The target is a HEAT repeat domain-containing protein from Pseudomonadota, or possibly one domain of it: MYNKFDTCISDFSHESEPGDYWYDCAILESTKILKQFDNNDWDLLLKQLNSKPVFWQKRLVECLDDLHNPYELEIILDLINTDDDDLFITCVDSLRFLNLSSLDNLKKDWLLSKIETLLGKASPPVKRILEGLIVKIN

The starting binder is a nanobody of 116 residues: QVQLVESGGGLVRTGGSLRLSCAASGSTFGSYTFKWYRQAPGLQREWIATIFSTGNTVYASSVEGRFTGSRENEETVYLYLNNLEPEDTAVYYCEVWDFFTREYYWGQGTQVTVSS

Predicted structure:
Amino acid sequence: MYNKFDTCISDFSHESEPGDYWYDCAILESTKILKQFDNNDWDLLLKQLNSKPVFWQKRLVECLDDLHNPYELEIILDLINTDDDDLFITCVDSLRFLNLSSLDNLKKDWLLSKIETLLGKASPPVKRILEGLIVKIN
Amino acid sequence: QVQLVESGGGLVRTGGSLRLSCAASGSTFGSYTFKWYRQAPGLQREWIATIFSTGNTVYASSVEGRFTGSRENEETVYLYLNNLEPEDTAVYYCEVWDFFTREYYWGQGTQVTVSS
């Protein structure tokens, strides 16, 4: 199933905002493929994750909503330590809806520090996303 | 840098059991997700189990039902190997990914040998 997922999202991985067809249609098919992953598919995805382009990583994080498995948090934590602000914000948007009770204080402090560097220049919608995570981990 | 030390390997008879451990130490601390791999001579490394920082554990189908992973604490995990067969003979490695360095670390491995 991994190769099927990779093929599916690669067509939408050429830019930060892939347009209405992704958000209305293709993301649903991509998420359906993820729900068919076995543990070997997930392990392969994690091994390949950091070799993928940043827009591919962003599409993946957009598909992770409500999977209710241990891979969801693991993938987001793998990607969130990034210099790409759009990917970071995408990761924060997903992370703020997950159970973070197992997240250690060192990672929480790193996240808070990173968010503080972005708040001053964030648009109102982005600021709400960033503040949402602040409230959840404070 | 993170250092990993595997231990608990040895020689056992078919049907026997072992407990492997993996301990992380070094200058970087935090909750780790640990992965267990094994490599028999002449074969590629095989993923066998993941012990997530959440405490959840997942297994490869080749070992599910026989091997059990558990977390002792943020830096130490165990892998219980039960009903061992000669095909389980391999060097067993643990691996972590470190959030802060963004690098993978693994140890030197521990040998498990299962005699018929």
């Amino acid at each position: 199933m991994y190769n099927k997922f990779d093929t599916c999202i690669s067509d939408f991985s050429h830019e930060s905002e892939p347009g209405d067809y992704w958000y209305d249609c293709a993301i649903l098919e991509s998420t359906k493929i993820l729900k068919q992953f076995d543990n070997n598919d997930w392990d392969l995805l994690l091994k390949q994750l950091n070799s993928k382009p940043v827009f591919w990583q962003k599409r993946l994080v957009e598909c992770l909503d409500d999977l209710h498995n241990p891979y969801e948090l693991e993938i987001i934590l793998d990607l969130i330590n990034t210099d790409d602000d759009d990917l970071f914000i995408t990761c924060v948007d997903s992370l703020r809806f997950l159970n973070l009770s197992s997240l250690d204080n060192l990672k929480k402090d790193w996240l808070l520090s990173k968010i503080e560097t972005l708040l001053g220049k964030a648009s109102p919608p982005v600021k709400r996303i960033l503040e949402g995570l602040i409230v959840k981990i404070n | 840098q993170v250092q990993l030390v595997e231990s608990g390997g040895g020689l056992v008879r078919t049907g026997g059991s072992l407990r492997l451990s993996c301990a992380a130490s070094g200058s970087t601390f935090g909750s780790y997700t640990f992965k267990w791999y094994r490599q028999a001579p002449g074969l590629q490394r095989e993923w066998i189990a993941t012990i997530f920082s959440t405490g959840n554990t997942v297994y490869a189908s080749s070992v599910e039902g026989r091997f059990t992973g558990s977390r002792e604490n943020e830096e130490t995990v165990y892998l219980y190997l039960n009903n061992l067969e000669p095909e389980d003979t391999a060097v067993y490695y643990c691996e972590v990914w470190d959030f802060f360095t963004r690098e993978y670390y693994w140890g030197q491995g521990t040998q498990v040998t299962v005699s018929s």

The site is largely helical. Target residues N39, D43, L46 and K47 form one side, and P70, Y71, L73, E74, L77 and D78 the middle. The rest comes from the loop around N81 and the stretch from S102 to W110. Numbering runs sequentially along each chain, without an antibody scheme.

All structures and binding effects described here are predicted by computer, and none is measured. Each round makes one or two swaps in the template, the best design so far.

## Round 1: R102W

Binder R102, in CDR3, lies against target N81 and hydrogen-bonds to its backbone. With tryptophan in its place, predicted affinity is much lower, and the starting design remains the template. The variant has no reliable modelled pose, so any explanation is tentative: a rigid ring may fit this loop less well than a flexible arginine.

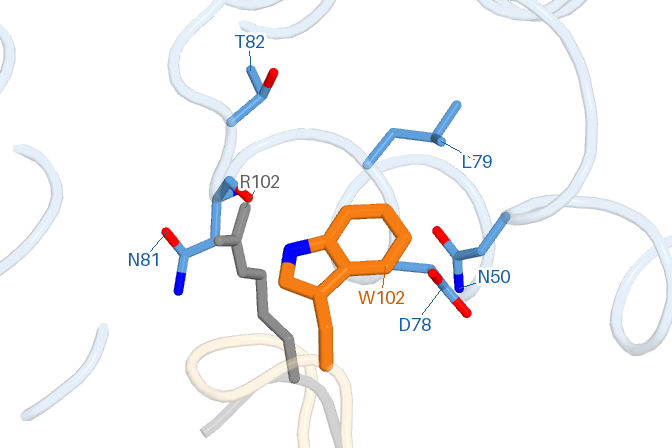
R102W overlaid on the template's pose, with the old side chain in gray, the new one in orange, and target N50, D78, N81 and T82 in blue. These views use one predicted model apiece and draw its polar contacts as dashes; the text follows the consensus of the predictions, so the two can differ.

## Round 2: T33G and T54I

Binder T33 touches target E74 and hydrogen-bonds to it, while binder T54 only grazes target L73 and S102. Swapping them for glycine and isoleucine is predicted to be harmful, and the pair is dropped.

I54 now meets target P70 and S102, but G33 holds no steady contact. Depriving the E74 carboxylate of a partner is a plausible cost, though this round cannot separate the two swaps.

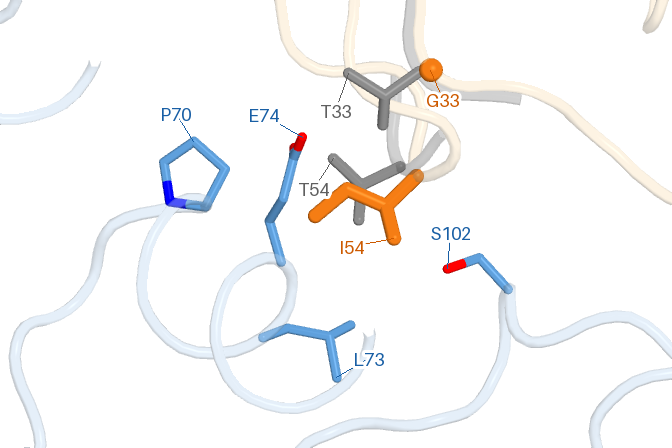
T33G and T54I beside target P70, L73, E74 and S102.

## Round 3: F52A and T54P

In CDR2, the ring of F52 rests on target P70, Y71 and E74. It becomes alanine, and the lightly engaged T54 becomes proline. The modelled interface deteriorates sharply, so neither swap is kept.

No dependable pose emerges. Alanine removes a broad contact surface and proline constrains the loop's backbone, and either could be responsible.

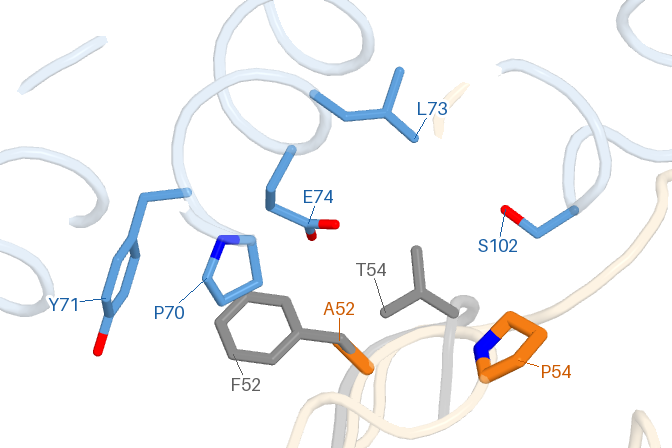
F52A and T54P overlaid on the template's pose, near target P70, Y71, E74 and S102.

## Round 4: S53F

Binder S53, also in CDR2, just brushes target S102. Phenylalanine here makes predicted affinity much higher, and S53F enters the template.

The ring settles against target L73, L77 and S102. It probably covers a hydrophobic patch that serine is too small and polar to use. A residue that does little, yet sits near nonpolar target side chains, can offer room for improvement.

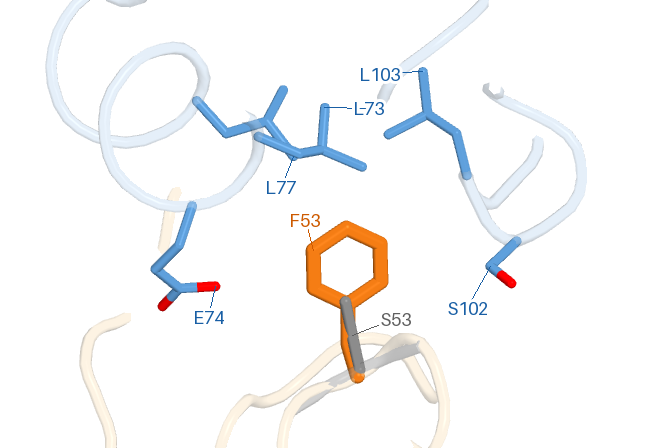
S53F among target L73, L77, S102 and L103.

## Round 5: F29H

Binder F29, in CDR1, makes only glancing contact with target L106. The predicted effect of histidine is strongly negative, and phenylalanine stays.

H29 grazes L106 in much the same way, while binder W97 loses its contact with target L77. These contacts do not readily explain so large a penalty. F29 may help support the shape of its own loop.

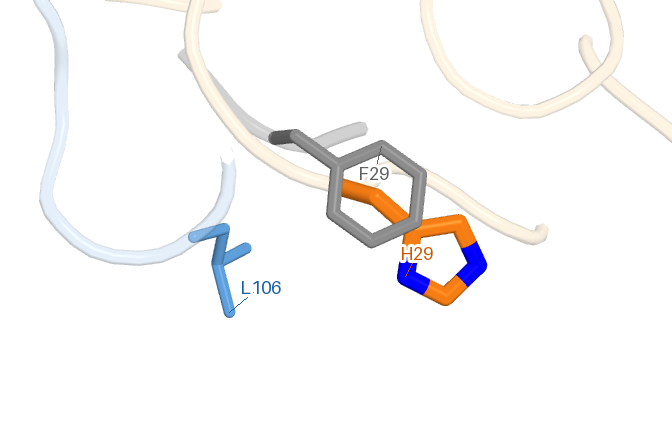
F29H next to target L106.

## Round 6: F99M

F99 in CDR3 nestles among target L77, I80, N81, K107 and W110, and its backbone hydrogen-bonds to N81. A swap to methionine is predicted to be very harmful and is discarded.

M99 retains only W110. Binder F53 trades target S102 for K107, binder W97 and F100 lose target L77 and L106 respectively, and the binder's own E74 comes near the like-charged target D104. Hydrophobicity alone seems insufficient here, and the broad, flat ring may be what seats the loop.

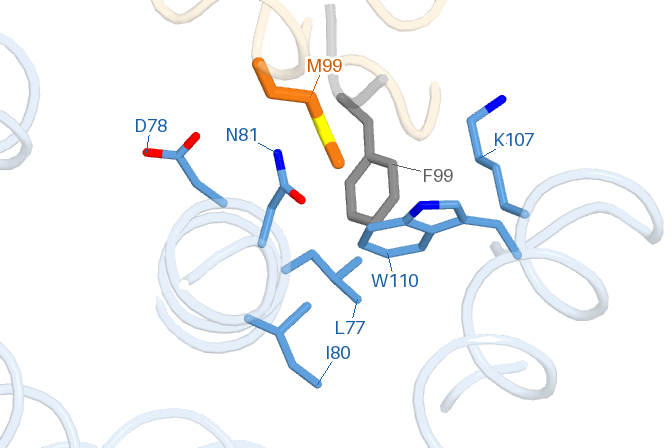
F99M surrounded by target L77, I80, N81, K107 and W110.

## Round 7: F52L

Leucine replaces binder F52, the ring that covers target P70, Y71 and E74. Predicted affinity is far lower, leaving the template unchanged.

The variant cannot be placed on the target with confidence. Because this swap comes alone, it points to F52 itself, and suggests that a branched aliphatic side chain cannot reproduce the fit of an aromatic face against proline and tyrosine.

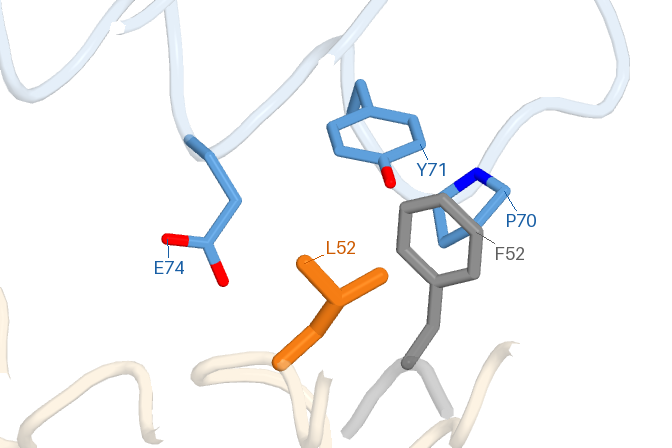
F52L with target P70, Y71 and E74.

## Round 8: W97N

Binder W97, in CDR3, leans on target L77 and D78. When it becomes asparagine, the modelled interface deteriorates badly, and the swap is set aside. Again there is no trustworthy pose to inspect. A small amide probably leaves much of the indole's space empty.

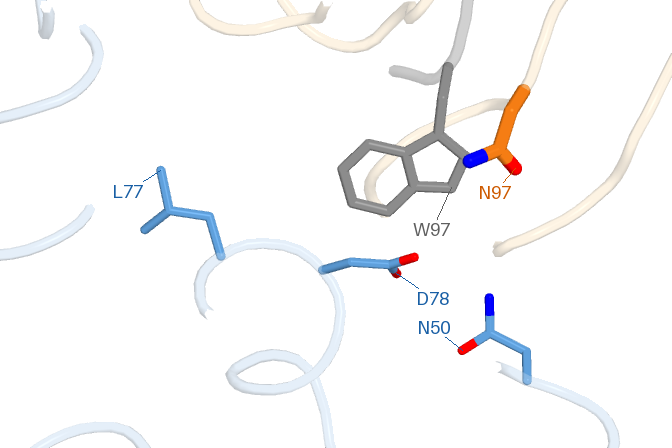
W97N near target N50, L77 and D78.

## Round 9: K35Y

Binder K35 forms a salt bridge with target D43. Replacing it with tyrosine is predicted to be helpful, and K35Y joins S53F in the template.

The salt bridge is gone, but Y35 contacts target L46 and hydrogen-bonds to target E74. A ring tipped with a hydroxyl can serve both a nonpolar and an acidic neighbour. That may be worth more than a charge pair, whose attraction is partly offset by the cost of shedding water.

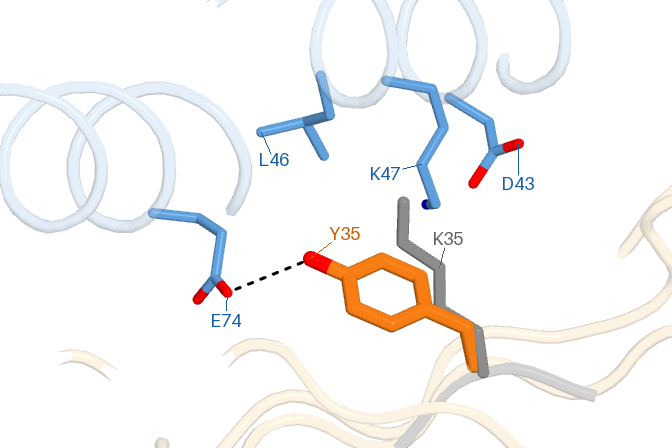
K35Y among target D43, L46, K47 and E74.

## Round 10: V58Y

V58 in CDR2 sits against target N39. Tyrosine at this position has a large negative predicted effect, so valine is retained.

Y58 keeps N39 and also reaches target Y71, so the contacts alone do not account for the result. The bigger side chain may be hard to accommodate. Touching more of the target does not guarantee a better design.

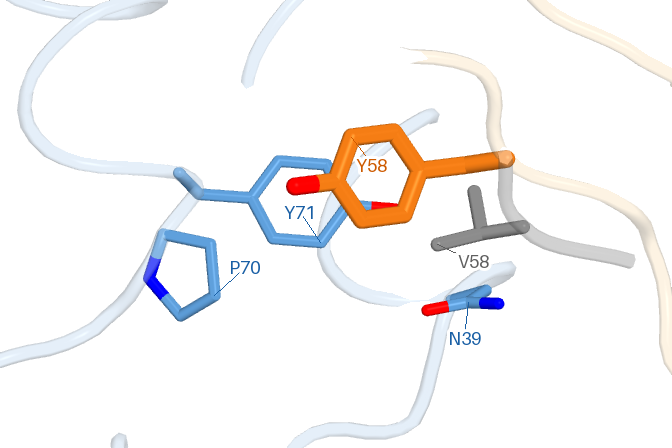
V58Y beside target N39, P70 and Y71.

## Round 11: F53N

Binder F53, which covers target L73, L77 and S102, is swapped for asparagine. Predicted affinity is much lower, and F53 stays.

N53 hydrogen-bonds to target K107 but leaves the leucines. The backbone of binder S31 also loses its bonds to target D104 and K107, and binder Y35 parts from target L46. Serine and asparagine both trail phenylalanine, which supports the idea that this position needs nonpolar bulk.

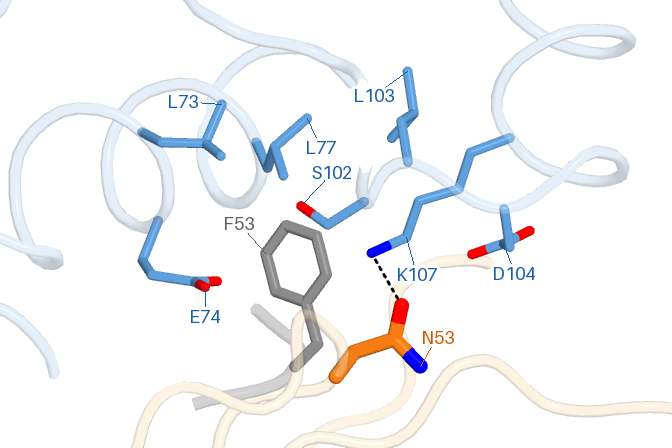
F53N with target L73, L77, S102, D104 and K107.

## Round 12: N56E and F100L

Binder N56 touches target P70, and binder F100 lies against target L106, K107 and W110. They become glutamate and leucine. The modelled interface improves, and both swaps are carried forward.

E56 still touches P70, while L100 only skims target N81 and W110. Binder F29 now engages L106 and K107, adding a backbone hydrogen bond to the latter. A smaller residue at 100 may let CDR1 move in, but neither swap is tested alone, so the credit belongs to the pair.

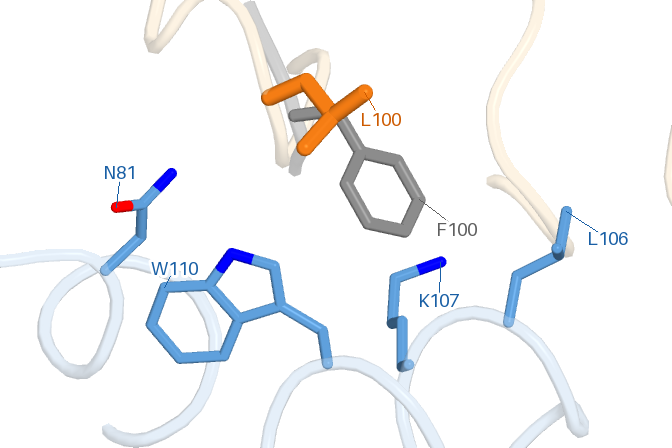
F100L near target N81, L106, K107 and W110.

## Round 13: R102Y

Binder R102, still touching target N81 and bonded to its backbone, now becomes tyrosine. The swap is predicted to be highly harmful and is not adopted.

Y102 touches N81 and hydrogen-bonds to the target backbone at D78, I80 and N81, and some new contacts appear elsewhere. However, binder F99 loses its close fit with N81, and binder F29 and Y104 lose hydrogen bonds to target K107 and L46 respectively. Taken with R102W, this suggests that a ring here disturbs the wider fit, even when its local contacts look attractive.

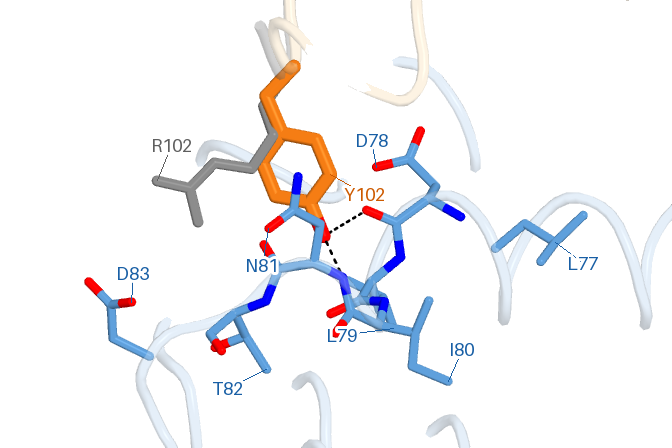
R102Y alongside target D78, I80, N81 and T82.

## Round 14: Y35K and F53S

Two binder positions return to their starting residues: Y35, which contacts target L46 and E74, and F53, which contacts target L73, L77 and S102. Predicted affinity is lower, and the template keeps both rings.

K35 regains its salt bridge with target D43, while S53 finds no stable partner. Lost nonpolar contact is the likely cost. The drop is milder than rounds 4 and 9 would suggest, a hint that effects depend on the surrounding sequence.

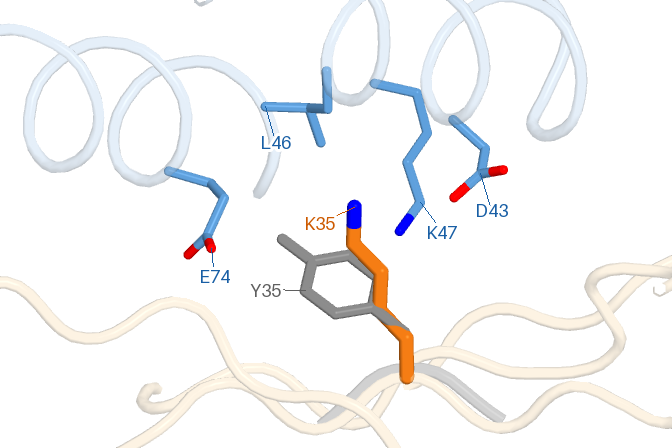
Y35K with target D43, L46, K47 and E74.

## Round 15: T54I

Binder T54 rests against target S102 in the current template. Isoleucine, this time on its own, has a strongly negative predicted effect and is rejected.

I54 contacts target L73, K107 and W110, different partners from those in round 2. Binder F53 and F99 gain contacts too, but binder F29 loses its hold on target L106 and K107. The nanobody appears to shift, perhaps accommodating the more hydrophobic side chain at the expense of CDR1.

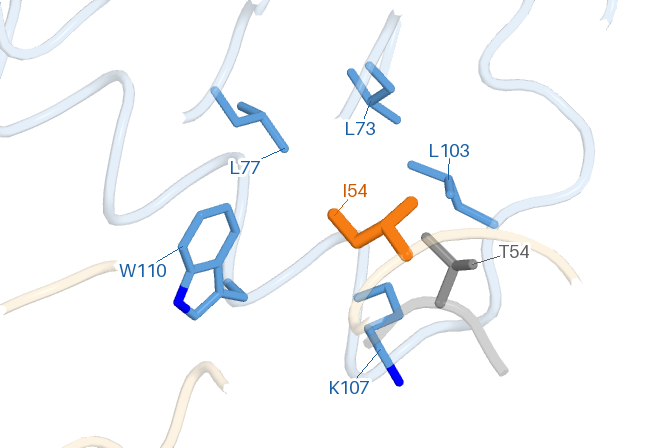
T54I with the earlier binder overlaid on the new pose, near target L73, L77, K107 and W110.

## Round 16: E95Y and W97H

In the template, binder E95 forms a salt bridge with target K47, while binder W97 touches target N50 and D78 and hydrogen-bonds to D78. With tyrosine and histidine in their places, the modelled interface deteriorates greatly, and both swaps are dropped.

Y95 touches K47 without pairing its charge, and H97 keeps only the hydrogen bond. Among other shifts, binder F29 loses target L106 and binder Y104 its bond to target L46. The missing charge, the smaller ring or both could be to blame.

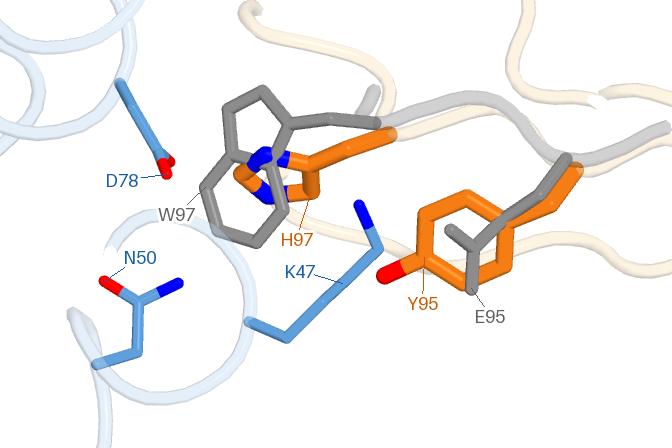
E95Y and W97H facing target K47, N50 and D78.

## Round 17: W97N

Asparagine again replaces binder W97, now in a template where the indole meets target N50 and D78. Predicted affinity is far lower, so tryptophan remains.

N97 scarcely reaches D78. Binder L100 and R102 pick up contacts, but F99 loosens from target N81 and R102 loses its bond to that residue's backbone. Every design with a smaller residue at 97 fares poorly, suggesting that tryptophan both covers the target and braces CDR3.

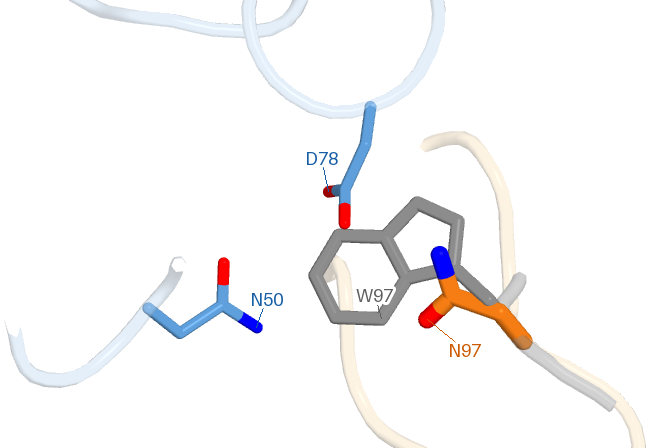
W97N beside target N50 and D78.

## The resulting design

The best design carries K35Y, S53F, N56E and F100L. Its predicted affinity is much higher than that of the starting nanobody, and its interface is modelled with confidence.

Its sequence is: QVQLVESGGGLVRTGGSLRLSCAASGSTFGSYTFYWYRQAPGLQREWIATIFFTGETVYASSVEGRFTGSRENEETVYLYLNNLEPEDTAVYYCEVWDFLTREYYWGQGTQVTVSS

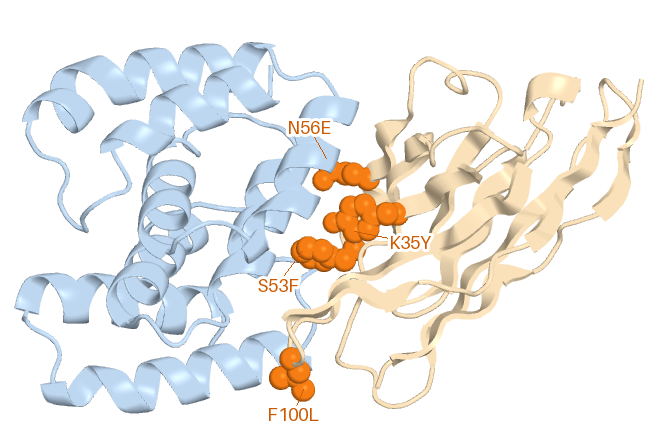
The whole final complex, with the target in pale blue, the binder in pale orange and the side chains that differ from the start as orange spheres.

Against this target, the predictions favor aromatic side chains at particular binder positions. F52 covers target P70 and Y71, F53 covers L73 and L77, W97 meets N50 and D78, and F99 fits among I80, N81, K107 and W110. Tyrosine is preferred to lysine at 35, where it reaches target L46 and E74, and phenylalanine to histidine at 29, beside target L106. E56 and L100 are favored as a pair.

Polar contacts surround these rings. Binder T33 bonds to target E74, E95 pairs with target K47, and R102 bonds to the backbone of target N81, though only R102 is probed by single swaps. The binder's S31 and Y59 backbones and its Y37, W47 and Y104 also meet the target and remain untested.

The predictions argue against shrinking the rings at binder positions 52, 53, 97 and 99, or exchanging them for polar or aliphatic side chains. They also argue against adding bulk indiscriminately: valine is favored over tyrosine at 58, threonine over isoleucine at 54, and flexible arginine over either tryptophan or tyrosine at 102.